User: How does a small protein hold on to a surface where charged and polar side chains are interspersed with greasy ones? That is the problem at this site on the 3-hydroxyacyl-ACP dehydratase FabZ from Fangia hongkongensis.

The target sequence is: MNHSLFNTKYLMTILPHRYPFLLIDKVTEFVPHELIVSVKNVTYNEWCFQGHFYENPIYPGVLLIESIAQSSIILFQESYKKNKIATSHNWVLVGIKSRFMSPVMPGDQVFFECRPIKMLSNGSIFLEAKALVNEKVVAKATLTVGQGKQGNEQDV

The starting minibinder, 84 residues long, is: GTISLTIDGVTVTVPVELPEDMSKMERFTLMFHAVQQFEKSDEAKSPKLQKKAMELQMKIAEASDTDDEKELKKLIKKYFDFKN

Advisor: It has to cover nonpolar surface while supplying partners for the polar groups it takes out of water. All structures and binding outcomes here are computed, with no experimental support.

At the start, binder V16 rests against target I85, and in the following loop E17 engages target N83 and K84, while S23 meets target E34. The binder's first helix lies across target H33, Y80, N83 and part of the stretch from P116 to G123. Its second helix covers target K118 through S121. Each round alters the parent sequence, meaning the best binder so far.

User: E26->L: keep or toss, binding-wise?

Advisor: Toss; predicted binding is far worse. In the binder's first helix, E26 lies against target H33 and hydrogen-bonds to target N83. Leucine's side chain cannot make that bond, which may be why the variant cannot be placed reliably on the target.

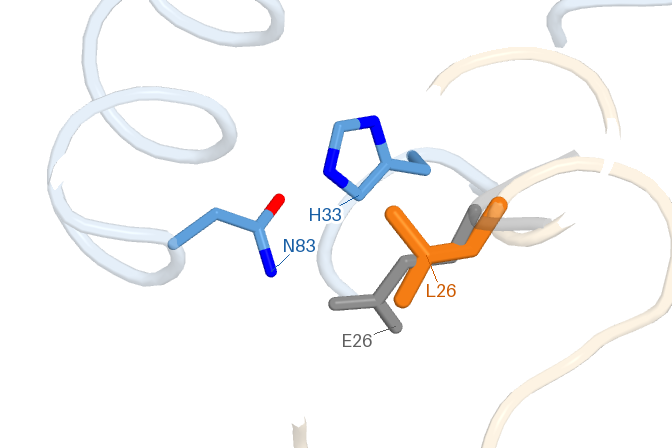
E26->L is overlaid on the parent's pose near target H33 and N83, with the old side chain gray, the new one orange and target residues blue. The close-ups each come from a single predicted structure, whose polar contacts are dashed; a bond that most other predictions lack is treated as absent in the text.

User: Judge the E17->L variant: does binding to the target drop?

Advisor: Yes, it is predicted to drop sharply. Binder loop residue E17 makes backbone hydrogen bonds with target N83 and a salt bridge with target K84. With leucine, no dependable binding arrangement emerges. Leucine retains the backbone groups, so the charge pairing may be what holds this loop in position.

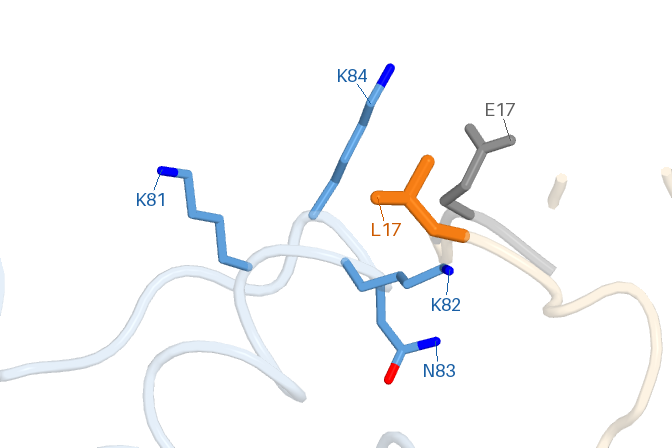
E17->L is superimposed on the parent's pose beside target K81, K82, N83 and K84.

User: Can you tell me whether F28->Y damages the interface?

Advisor: No, binding is expected to hold about level. Binder F28, in the first helix, only grazes target M119. Tyrosine sits more fully against that methionine, but the added contact brings no evident advantage, so the parent sequence keeps F28.

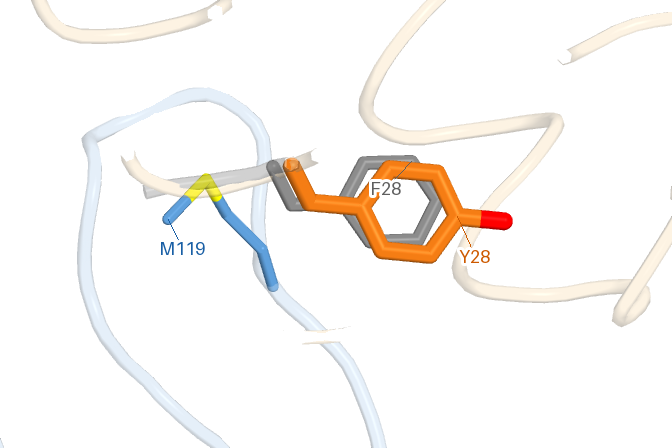
F28->Y is shown next to target M119.

User: Tell me whether S23->I affects how the binder binds.

Advisor: It seems to: modelled binding weakens greatly. S23, in the binder's loop, nestles against target E34 and hydrogen-bonds to it, whereas the variant's placement is uncertain. A small hydroxyl group suits a carboxylate, and isoleucine probably crowds that charge while offering it no partner.

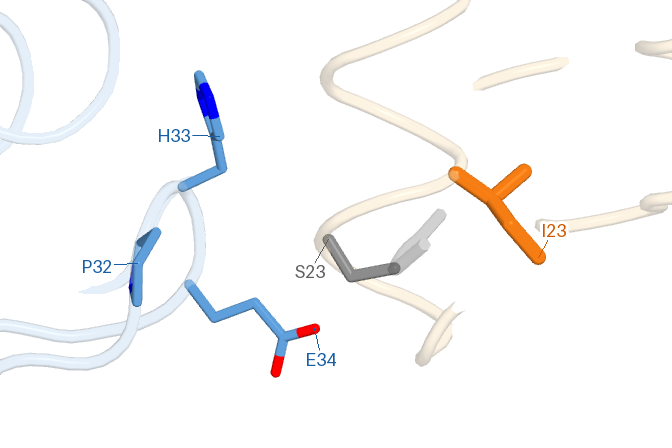
S23->I is laid onto the parent's pose near target P32, H33 and E34.

User: To decide what to keep, should we expect L30->F to bind worse than the parent sequence?

Advisor: Yes, it is predicted to bind worse. L30, in the binder's first helix, rests on target N83. Phenylalanine keeps that contact and also reaches target I85, but binder V16 loses I85 and binder E26 loses its hydrogen bond to N83. The larger ring appears to gain contact at its neighbors' expense.

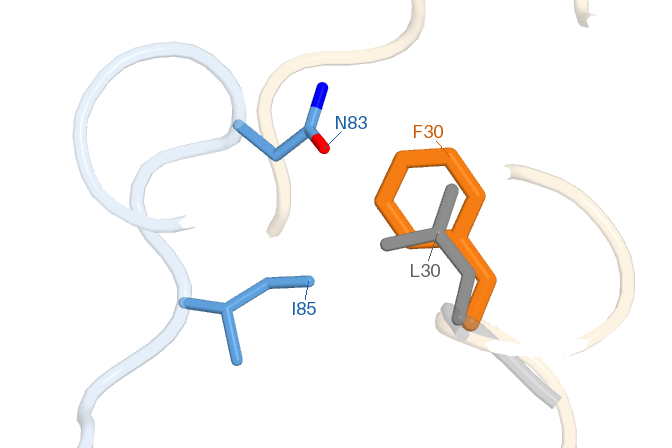
L30->F is shown with target N83 and I85.

User: E26->L together with T29->W: keep or toss?

Advisor: Toss; computed binding is much poorer, with no trustworthy docked position. In the parent's first helix, E26 bonds to target N83, and T29 fits against target H33 and Y80. E26->L is already very damaging alone, so this round shows only that tryptophan fails to rescue it.

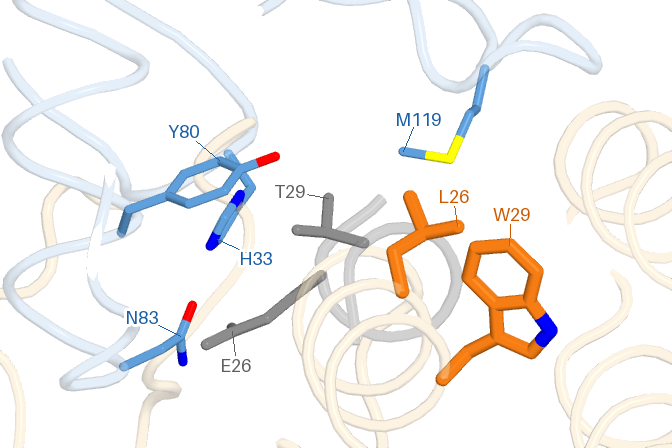
E26->L and T29->W are overlaid on the parent's pose among target H33, Y80, N83 and M119.

User: Judge F32->N: does binding drop?

Advisor: No, it holds about steady in the prediction. Binder F32, in the first helix, covers target M119, S121, N122 and G123, while asparagine touches only M119. The ring's contact with that small, largely polar target loop therefore seems dispensable. The parent sequence stays unchanged.

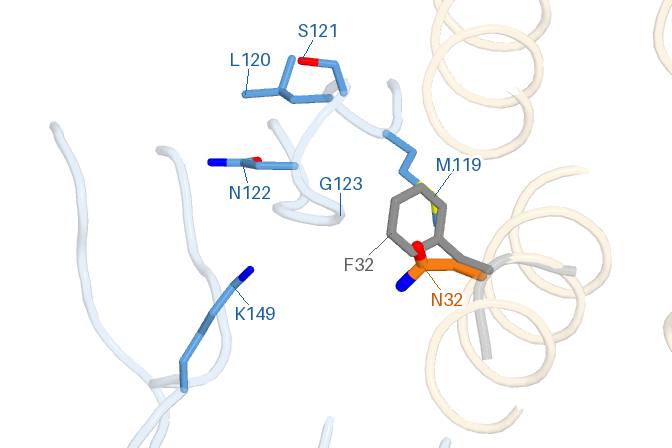
F32->N is shown with target M119, L120, S121, N122, G123 and K149.

User: Would M25->D damage the interface?

Advisor: Yes, binding is expected to suffer badly. M25, in the binder's first helix, leans on target P116 and K118, and the aspartate variant has no reliable placement. Even with a lysine nearby, a short, charged side chain is probably a poor substitute for methionine's long nonpolar surface.

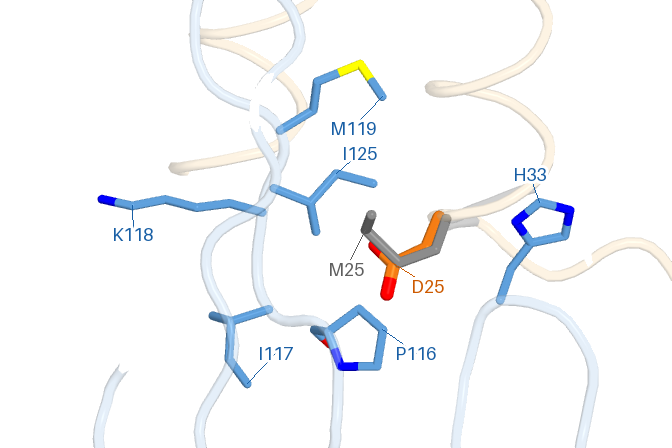
M25->D is laid onto the parent's pose near target H33, P116, I117, K118, M119 and I125.

User: Tell me whether P19->R affects binding.

Advisor: It seems to: predicted binding improves. Binder loop residue P19 only brushes target N83, whereas arginine lies against target P32, although binder V16 loses its contact with target I85. No new salt bridge appears, so the gain may come from arginine's reach or from freeing the backbone of proline's constraint. R19 joins the parent sequence.

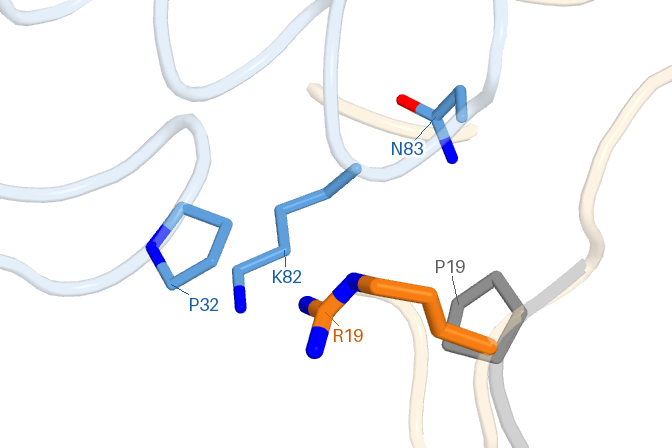
P19->R is shown with target P32, K82 and N83.

User: Should E26->Y with L30->F bind worse than this new parent sequence?

Advisor: Yes, far worse in the prediction, and the variant finds no convincing position. In the parent's first helix, E26 and L30 both touch target N83, with E26 also hydrogen-bonding to it and contacting target H33. Two aromatic rings may overcrowd this spot. L30->F is unfavorable alone in the earlier background, and tyrosine's share is not isolated.

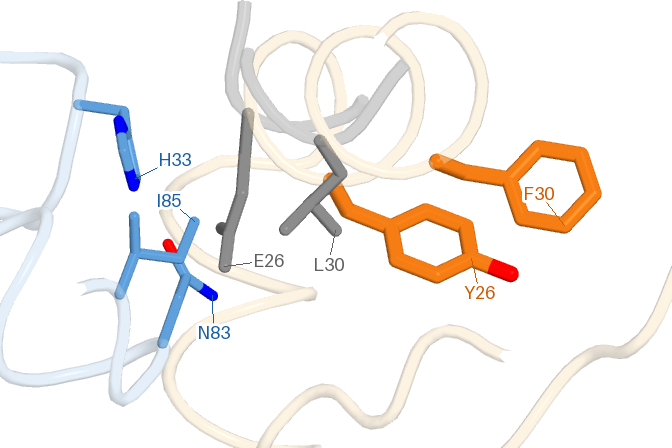
E26->Y and L30->F are superimposed on the parent's pose near target H33, N83 and I85.

User: F32->H plus Q57->K: keep or toss?

Advisor: Keep; modelled binding improves. In the binder's first helix, histidine covers target M119, N122 and G123, as phenylalanine does in the parent. In the second helix, Q57 hydrogen-bonds to the backbone of target S121, which lysine only skims. Binder S64 also gains contact with target K118. A subtle resettling of the helices may outweigh the lost bond, but neither substitution can be credited separately. Both enter the parent sequence.

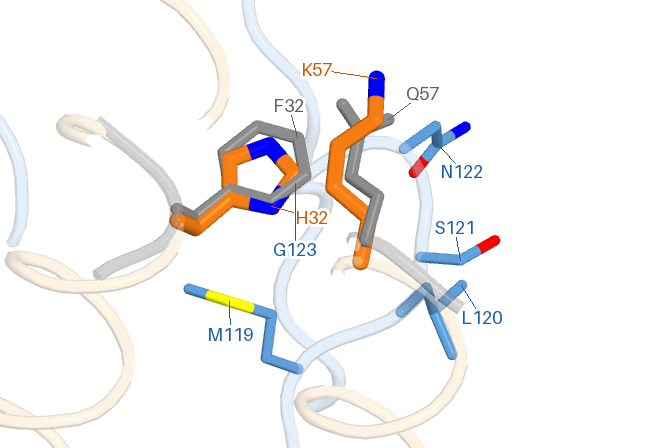
F32->H and Q57->K are shown along target M119, L120, S121, N122 and G123.

User: Judge the F28->L variant: does binding drop?

Advisor: No, it is predicted to climb. At this position in the binder's first helix, phenylalanine and leucine both make only glancing contact with target M119, so the contacts do not explain the gain. Since tyrosine makes little difference here, a smaller, nonaromatic side chain may fit better within the binder itself. L28 is carried forward.

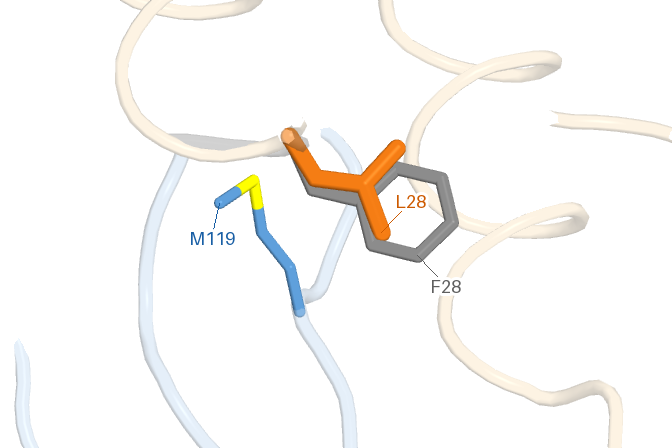
F28->L is shown beside target M119.

User: Can you tell me whether V16->T damages the interface?

Advisor: Yes, computed binding suffers. In the current parent, V16 on the binder's second strand again rests against target I85. Threonine trades that contact for a hydrogen bond to the backbone of target N83. Meanwhile, binder E17 loses a backbone bond to N83, binder R19 leaves target P32, and binder M25 loses a contact with target H33. The new hydroxyl probably draws the adjoining loop out of position.

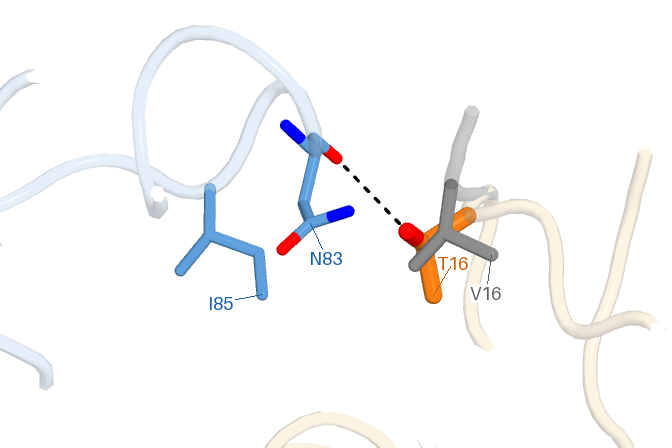
V16->T is shown with target N83 and I85.

User: Tell me whether M58->L affects binding.

Advisor: It doesn't appear to; the prediction is about the same. M58, in the binder's second helix, hardly reaches target S121, and leucine sits more snugly against it. A nonpolar side chain presumably gains little from a small polar serine. The parent sequence retains M58.

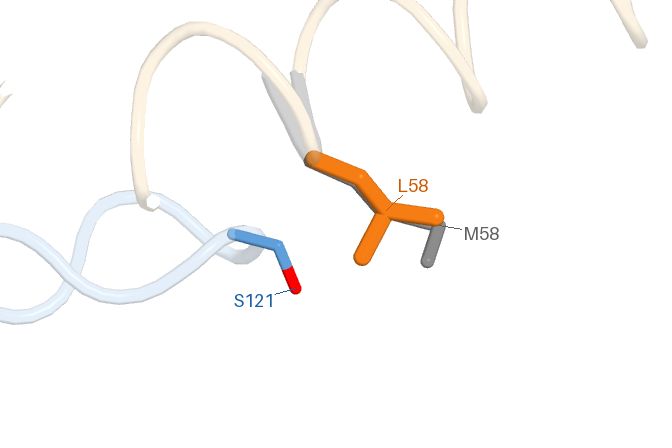
M58->L is shown next to target S121.

User: Before we decide on E26->K, should it bind worse than the parent sequence?

Advisor: Yes, it is expected to bind much worse. Lysine in the binder's first helix still touches target H33, but loses glutamate's contact and hydrogen bond with target N83. Binder V16 and R19 part from target I85 and P32, and binder E17 loses a backbone bond to N83. A new salt bridge from binder E20 to target K82 and a contact from binder M25 to target I125 do not compensate. Together with the leucine and tyrosine variants, this suggests that glutamate's carboxylate is well placed to accept a bond from N83.

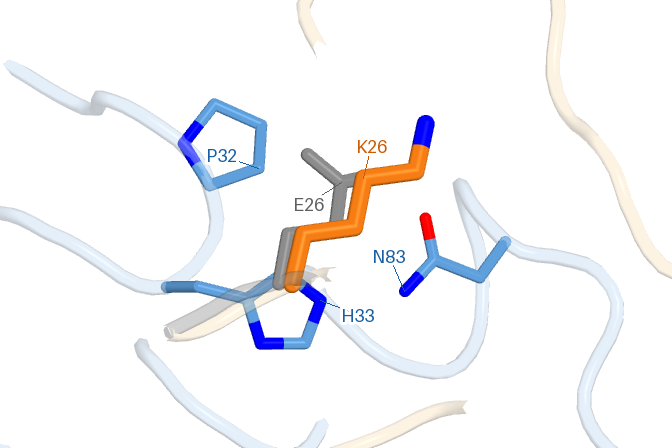
E26->K is shown near target P32, H33 and N83.

User: L30->Y with D65->V: keep or toss?

Advisor: Toss; predicted binding falls steeply. In the binder's first helix, tyrosine keeps leucine's contact with target N83, adds a hydrogen bond to it and reaches target I85. However, binder E17 loses a backbone bond to N83, binder E26 no longer rests against it, and binder R19 leaves target P32. In the second helix, valine still touches target K118 but gives up the salt bridge made by D65. Crowding, lost charge pairing or both could be responsible.

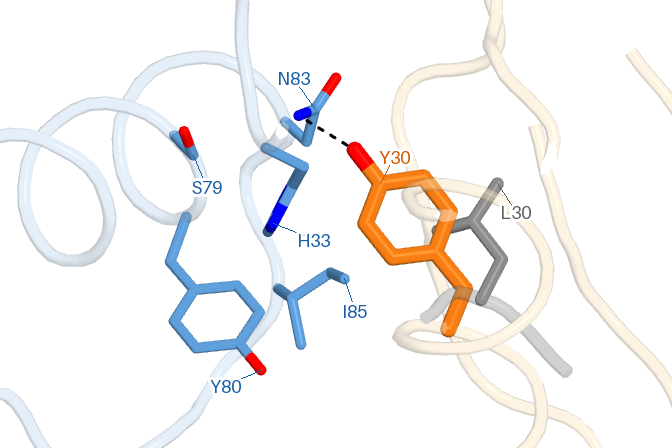
L30->Y is shown among target H33, S79, Y80, N83 and I85.

User: Which design comes out best overall?

Advisor: The one carrying P19->R, F28->L, F32->H and Q57->K. It is predicted to bind far better than the start, with a confidently modelled interface.

Its sequence is: GTISLTIDGVTVTVPVELREDMSKMERLTLMHHAVQQFEKSDEAKSPKLQKKAMELKMKIAEASDTDDEKELKKLIKKYFDFKN

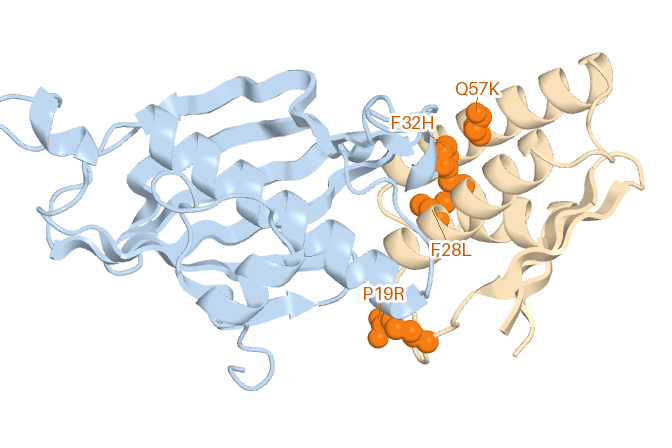
The whole final complex is shown with the target pale blue, the binder pale orange and the side chains that differ from the start as orange spheres.

User: So what does this target want from a binder?

Advisor: The predictions favor well-placed polar partners: binder E26 bonding to target N83, binder E17 pairing with target K84 while its backbone holds N83, and a small hydroxyl at binder position 23 for target E34. Around these they favor moderately sized nonpolar side chains, with binder V16 on target I85, M25 on target H33 and K118, and L30 on target N83. Binder T29 on target Y80 and binder D65 on target K118 also persist, though neither is changed alone.

They also favor arginine at binder position 19, leucine at 28, and H32 with K57 as a pair. Binder positions 28, 32 and 58, facing target M119 through G123, tolerate change best. The predictions argue against greasy replacements for the polar anchors, charge reversal at 26, aspartate at 25, threonine at 16 and aromatic bulk at 30. Around target N83, they reward preserving the existing network over adding a contact that disturbs it.